Researcher: How does a nanobody hold a surface where acidic side chains, costly to pull out of water, lie beside hydrophobic ones? The target is a DUF1797 domain-containing protein from Lactobacillaceae.

Target sequence: MTKSKLMGILNRLIAMLEDESGVEQNRRFEKDGNVACQVTLSQDKETWQLEEYQNNETFSFDDVDLVAIEVYDLLFDN

Starting nanobody: EVQLVESGGGLVKPGGSLRLSCAASGFTFTDYYMAWFRQAPGKEREFVSAITDTGRTAYARSVKGRFTISRDNAKNSLYLQMNSLRAEDTAVYYCAAVGLANAGIRERAFQYWGQGTLVTVSS

Modelled complex:
Amino acid sequence: MTKSKLMGILNRLIAMLEDESGVEQNRRFEKDGNVACQVTLSQDKETWQLEEYQNNETFSFDDVDLVAIEVYDLLFDN
Amino acid sequence: EVQLVESGGGLVKPGGSLRLSCAASGFTFTDYYMAWFRQAPGKEREFVSAITDTGRTAYARSVKGRFTISRDNAKNSLYLQMNSLRAEDTAVYYCAAVGLANAGIRERAFQYWGQGTLVTVSS
């Protein structure tokens, strides 16, 4: 059992920041077996994009904490 | 009493610029994330941009690169610099605030709202 849902999200996002391959990083987050959103970190690691599939909206963030909060809300705060 | 008062809306041609302001009072401004939302005729109110107490930002894709959010904590003021305006930017623009404990970019998280300022982009 995961002790913290937010920690789980943050760990995945921090792994994107820590990737040293130089390749744009993407992570998909699922709710009820469907992709709820996709998070992309730019190659220069300065910009996050969050695509929300259920409402067909995309947002740009410069802070991993803001991304994590929004992903948490999409997955767990219905 | 909390107040958020928007100003700076008006009529502008496509490609033009406007700067919106929001004067805040009645709360400790630095304890709040601030945001702009907009509502076009016949549409639901949508997120435009937000700025944290420390200056971190979020933008809807449709405005990224054209709009710049900023805040002046000494003046308890929030701003939105809107460049390269398009007809689709026509809307009533709302200033909104959410406390740090409830932070998010979803409309329902925001505790305080202004009455809005109209921006019309038309030839």

Modeller: All structures and binding effects here are computed, not measured. Numbering is sequential along each chain, not by an antibody scheme. Every mutation is in the binder, and each mutant is compared with the template, the best design so far.

Researcher: Would R106Y, in CDR3, tighten or loosen the grip on the target?

Modeller: Loosen it greatly, the prediction says. R106 forms a salt bridge with target E70, which neutral tyrosine cannot do, and the mutant has no reliable docked structure.

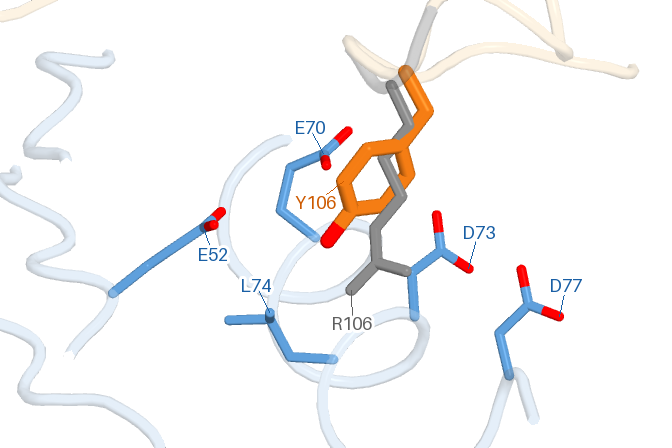
R106Y near target E70, D73 and L74, with the old side chain gray, the new one orange and target residues blue. In every panel, a dashed line is a polar contact in that particular model; some don't hold up in repeat predictions, and the text doesn't count them.

Researcher: Is R56D+I105L expected to keep, gain or lose binding?

Modeller: Likely to lose a great deal. In CDR2, R56 pairs with target D63, while I105 in CDR3 rests against target F59, F61 and E70. The mutant cannot be placed with confidence. Charge repulsion or leucine's different shape could be responsible.

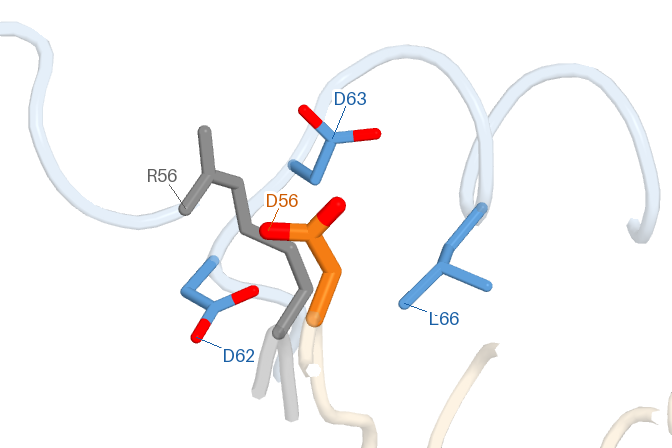
R56D beside target D62, D63 and L66.

Researcher: Where does R106F fall: stronger binder, weaker binder or no change?

Modeller: A much weaker binder, as modelled. Phenylalanine has no charge to offer target E70, and no trustworthy complex emerges.

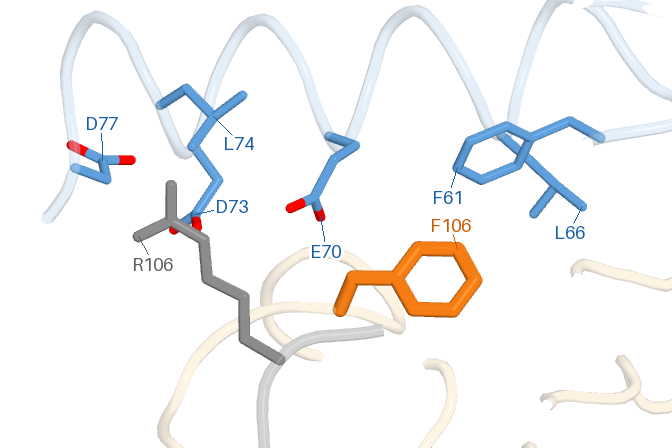
R106F with target residues including E70, D73 and L74.

Researcher: Would I105V+R106G tighten or loosen the hold?

Modeller: Loosen it sharply, by prediction. Valine shortens the side chain lying against target F59 and F61, and glycine removes the bridge to target E70. Docking is uncertain, and the two effects cannot be separated.

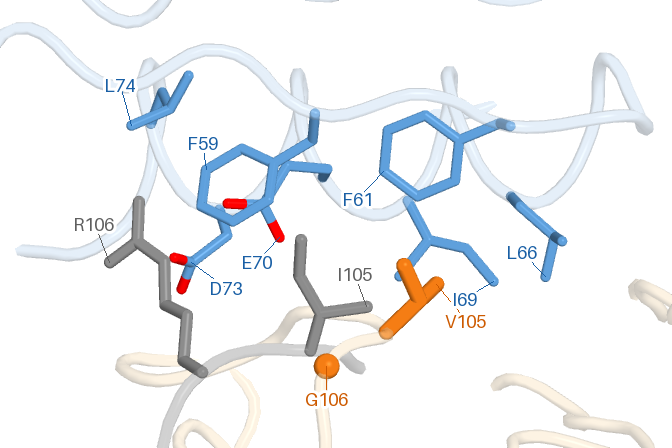
I105V+R106G near target F59, F61 and E70.

Researcher: Should Y33F+Y59V keep, gain or lose binding?

Modeller: It is predicted to gain, and becomes the template. In CDR1, F33 lies against target L66, as tyrosine does. In CDR2, V59 keeps the backbone hydrogen bond to target S60 and adds packing there. Either that packing or a less polar ring at 33 may help.

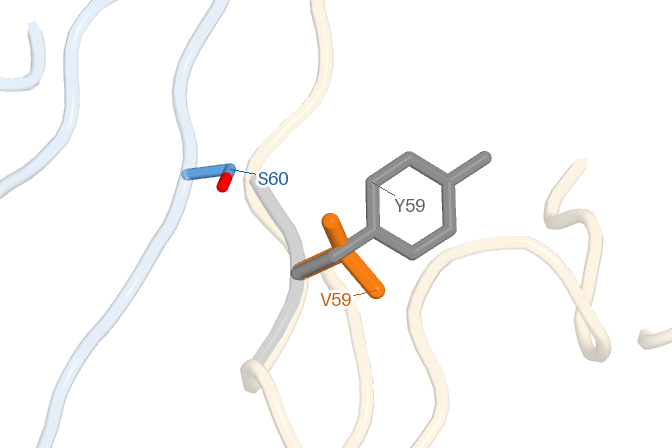
Y59V beside target S60.

Researcher: Is R106H a stronger binder, a weaker one or unchanged?

Modeller: Weaker, in the prediction. Arginine bridges to target E70 and also lies along target D73 and L74. Histidine, shorter and mostly neutral, touches and hydrogen-bonds to E70, apparently an incomplete substitute. Binder E46 also ends up near the like charge of target E57.

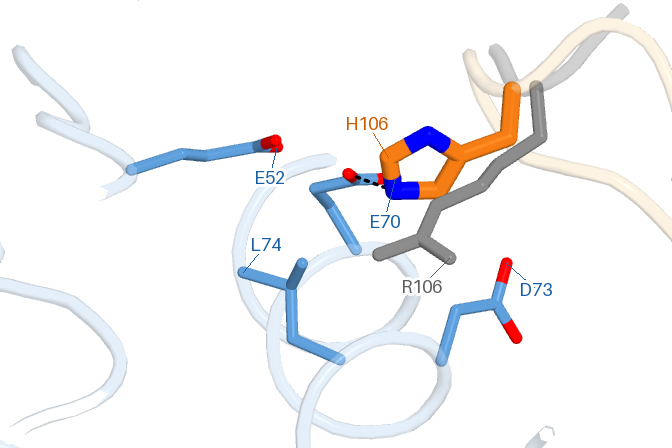
R106H with target E52, E70, D73 and L74.

Researcher: Would G104S, in CDR3, tighten or loosen the grip?

Modeller: Tighten it, as computed, so S104 joins the template. Glycine only grazes target I69, whereas serine hydrogen-bonds to target E70. The backbone of binder I105 now bonds to E70 too, and binder R106 and R108 gain salt bridges to target E52 and D73, respectively. That network seems to outweigh the loss of some R106 packing and of a hydrogen bond from binder T57 to target D62.

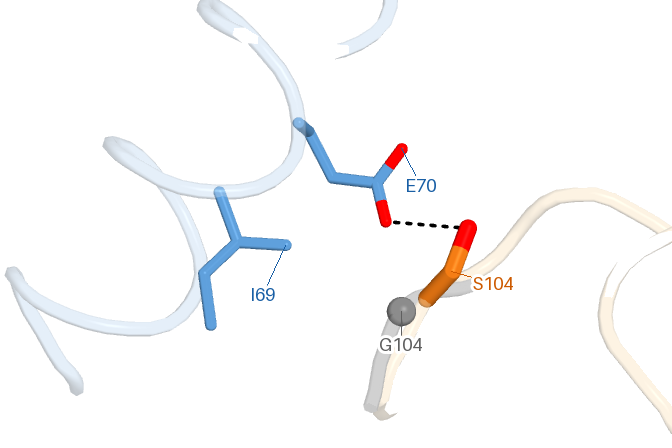
G104S beside target I69 and E70.

Researcher: Do you expect F33I to keep, gain or lose binding?

Modeller: I expect it to lose. Isoleucine scarcely reaches target L66, where the ring sits snugly. CDR3 also loses the S104 and I105 hydrogen bonds to target E70 and the R106 bridge to target E52, so the ring may help seat the whole binder.

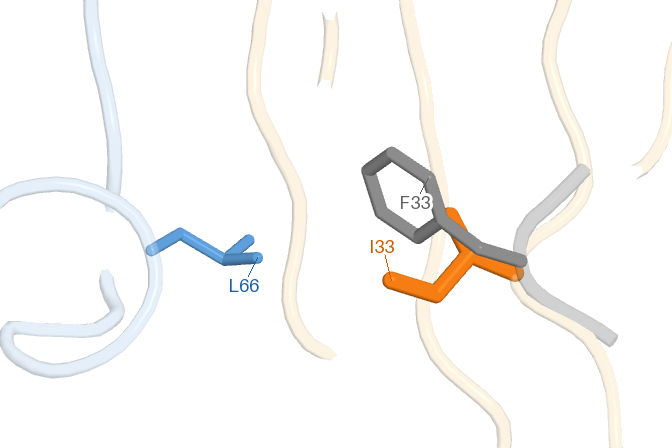
F33I beside target L66.

Researcher: Sort T52F+A58Y, both in CDR2: stronger, weaker or no change?

Modeller: Far weaker, by prediction. These small residues fit against the target, T52 on L66 and A58 on F61. The mutant finds no convincing placement, perhaps because one or both rings lack room.

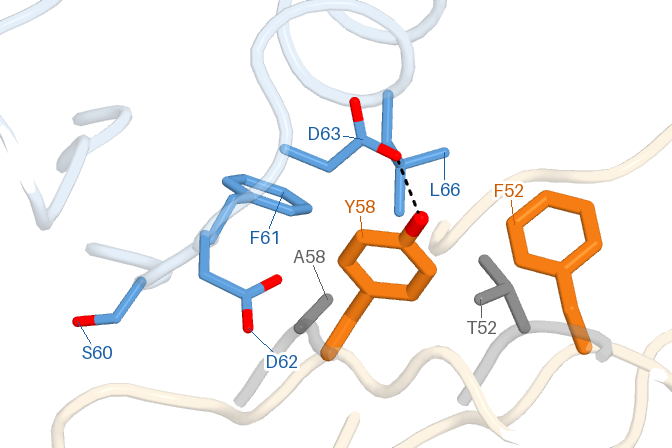
T52F+A58Y near target F61, D63 and L66.

Researcher: Would T52M+R56Y tighten or loosen the hold?

Modeller: Loosen it considerably, as modelled. M52 still meets target L66. Y56 lies against target D62 and D63, but lacks arginine's charge and its hydrogen bond to the D62 backbone. These modest contact changes do not fully explain so large a drop.

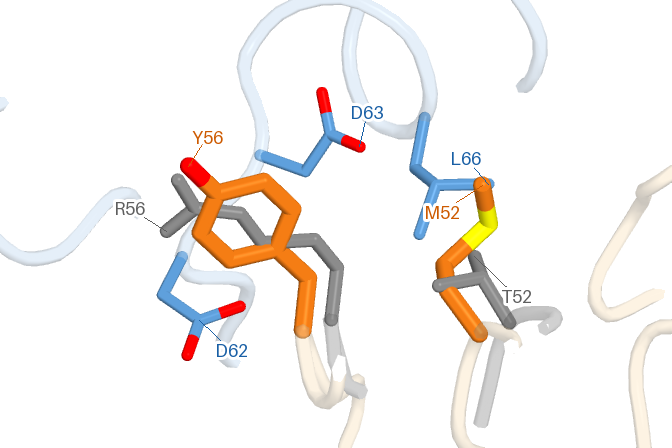
T52M+R56Y with target D62, D63 and L66.

Researcher: Is T57K+V59T likely to keep, gain or lose binding?

Modeller: It is expected to keep about the same binding, so the template stays. Binder positions 57 and 59 still hydrogen-bond through their backbones to target D62 and S60, which probably explains the tolerance. Target S60 loses the valine's packing and a hydrogen bond from binder K64, at little apparent cost.

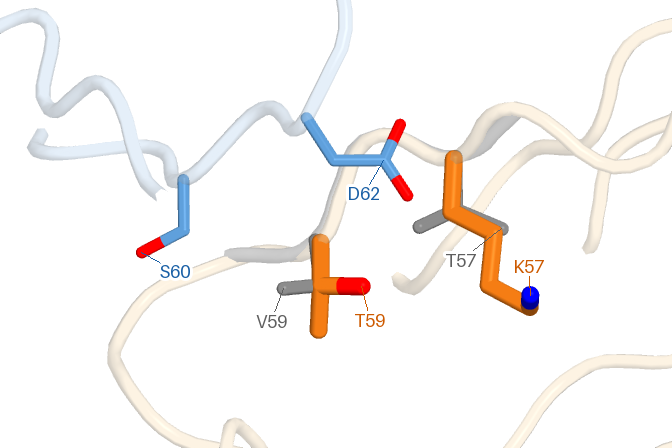
T57K+V59T beside target S60 and D62.

Researcher: Which bin takes R56S+Q111E: stronger, weaker or no change?

Modeller: Weaker, computationally. S56 hydrogen-bonds to target D63 in place of arginine's bond to the target D62 backbone. Position 111, in CDR3, has no lasting target contact either way. Binder T57 regains a bond to D62, but binder S104 and I105 lose theirs to target E70. That loss may matter, though either mutation could cause it.

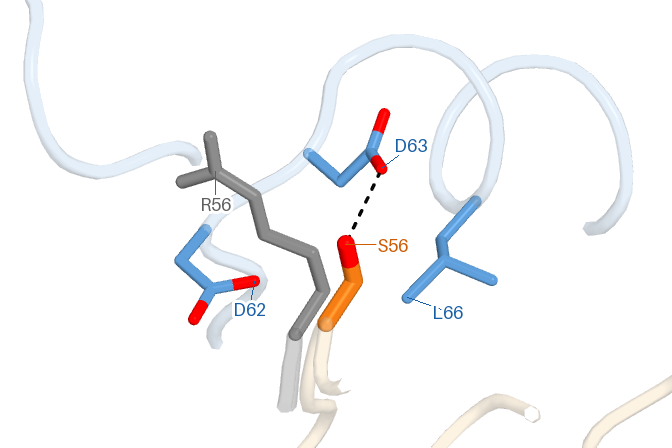
R56S near target D62, D63 and L66.

Researcher: Would R106Q tighten or loosen the grip?

Modeller: Loosen it greatly, the model says. Salt bridges to target E52 and E70 give way to a neutral hydrogen bond and packing at E70. Binder S104 and I105 lose their bonds to E70, and binder R108 its bridge to target D73. Arginine's charge and reach appear to organize the loop.

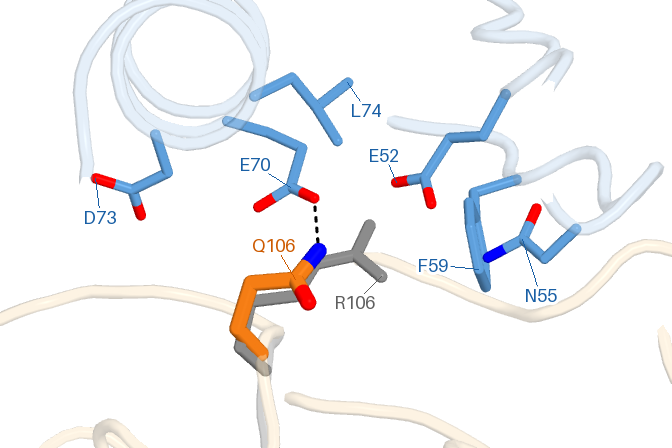
R106Q with target residues including E52, E70 and D73.

Researcher: Should R56G+V59Y keep, gain or lose binding?

Modeller: Roughly keep it, by prediction, and the template stands. G56 gives up arginine's contacts and only brushes the target, while Y59 retains just the backbone bond to target S60. Binder S104 switches from target E70 to D73, and binder T57 gains a bond to target D62. Such adjustments may compensate; R56 is evidently dispensable in this combination.

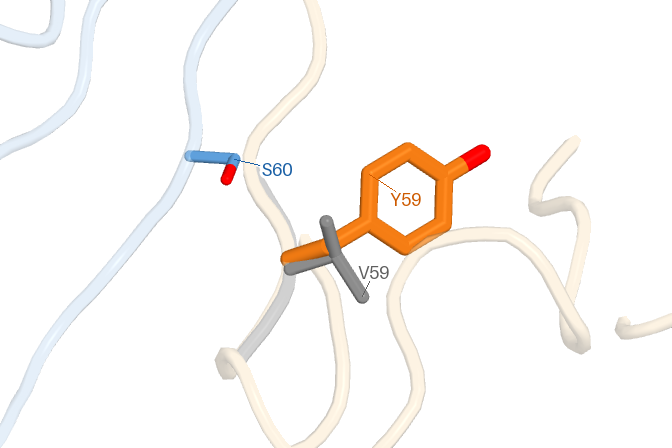
V59Y beside target S60.

Researcher: How would you class A58W: stronger, weaker or no change?

Modeller: Much weaker, as predicted. Alanine's methyl sits against target F61, and tryptophan yields no dependable complex. Its bulk probably pushes apart the backbones that pair on either side.

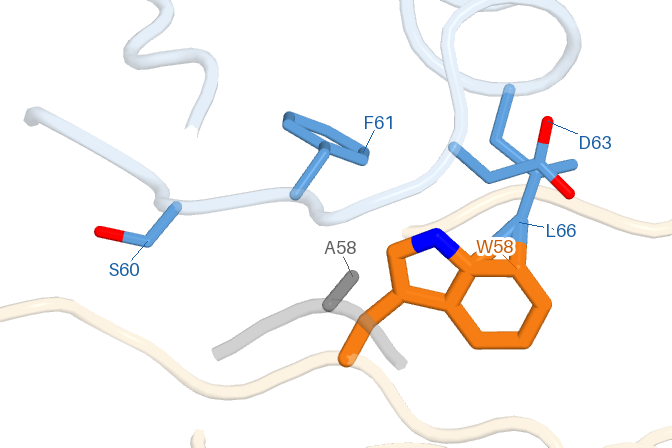
A58W near target S60, F61, D63 and L66.

Researcher: Would A109R, in CDR3, tighten or loosen the hold?

Modeller: Tighten it, in the model, and this mutant becomes the template. Alanine makes no persistent contact, whereas arginine forms salt bridges with D73 and D77 on the target's helix. Those acids lie about a turn apart, which plausibly lets one long, positive side chain serve both.

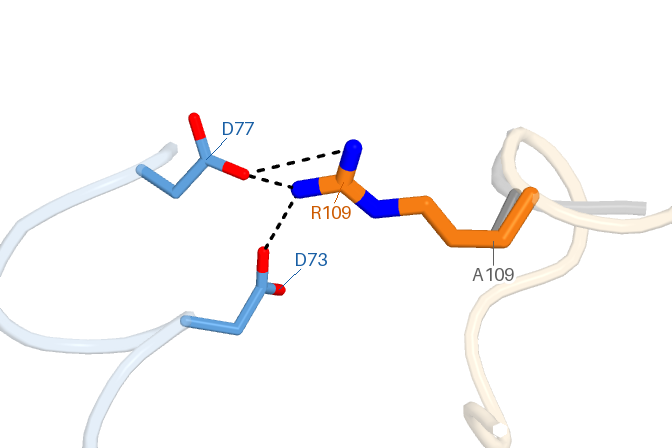
A109R beside target D73 and D77.

Researcher: Is G55K+R109H expected to keep, gain or lose binding?

Modeller: Expected to lose. In CDR2, G55 skims target D62, and lysine finds no stable partner. H109 has only a hydrogen bond to target D73 in place of arginine's bridges, and binder R106 trades target D73 for target E57. Lost charge at 109 is a plausible cause, but K55 may contribute.

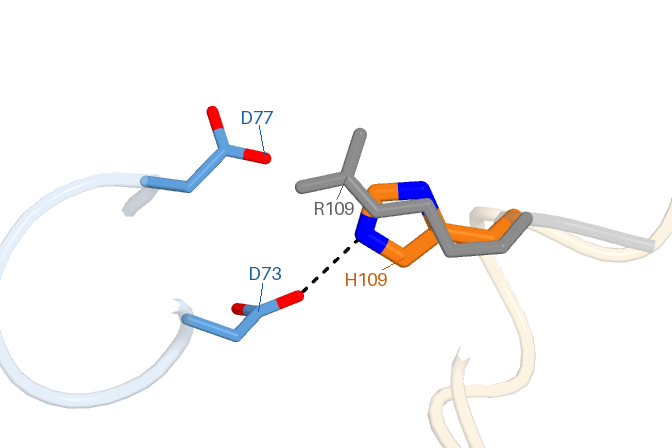
R109H beside target D73 and D77.

Researcher: Sort R109Q: stronger binder, weaker binder or no change?

Modeller: A far weaker binder, by prediction. Glutamine forms neither salt bridge and hardly reaches target D77. Binder R106 and R108 also lose their bridges to target D73, suggesting that R109 supports the neighbouring charge pairs.

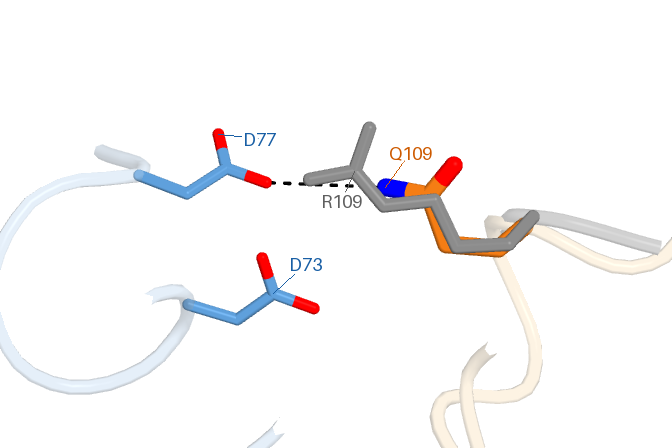
R109Q beside target D73 and D77.

Researcher: Would R108S+R109K tighten or loosen the grip?

Modeller: Loosen it, as computed. K109 preserves the bridges to target D73 and D77, but S108 loses arginine's bridge to D73, and binder R106 lets go of D73 too. The thinner charge network may explain the drop, though neither mutation is isolated.

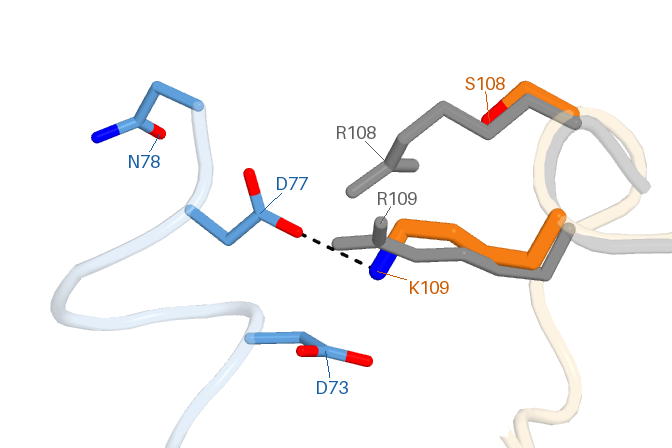
R108S+R109K near target D73, D77 and N78.

Researcher: Which design ranks highest overall?

Modeller: The one carrying Y33F+Y59V+G104S+A109R. It is predicted to bind far better than the start, with a confidently modelled interface.

Its sequence: EVQLVESGGGLVKPGGSLRLSCAASGFTFTDYFMAWFRQAPGKEREFVSAITDTGRTAVARSVKGRFTISRDNAKNSLYLQMNSLRAEDTAVYYCAAVGLANASIRERRFQYWGQGTLVTVSS

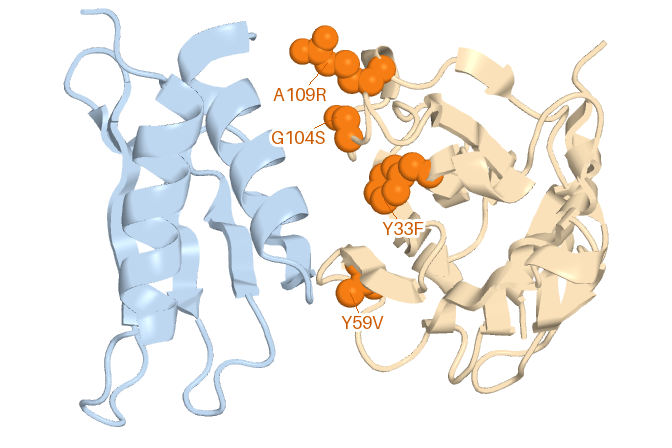
The whole final complex, target pale blue and binder pale orange, with the side chains of Y33F+Y59V+G104S+A109R as orange spheres.

Researcher: What does this target want from a binder?

Modeller: The predictions favor long, positive side chains in CDR3: R106 facing target E52, E70 and D73, R108 facing target D73, and R109 spanning target D73 and D77. They also favor a small hydrogen-bond donor, S104, beside target E70.

Hydrophobic contacts accompany the charges, with binder F33's ring on target L66, binder I105 on target F59 and F61, and framework F47 on target F59. Binder residues 57, 59 and 61 pair backbone to backbone with target D62, S60 and T58. Side chains at 57 and 59 have some freedom, while 58 seems to need a small one against target F61.

The predictions argue against neutral replacements at binder 106 or 109, isoleucine in place of the ring at 33, and bulk at 58. Enlarging binder 52, altering 105 or removing the charge at 108 also looks risky, though that evidence comes only from paired mutations.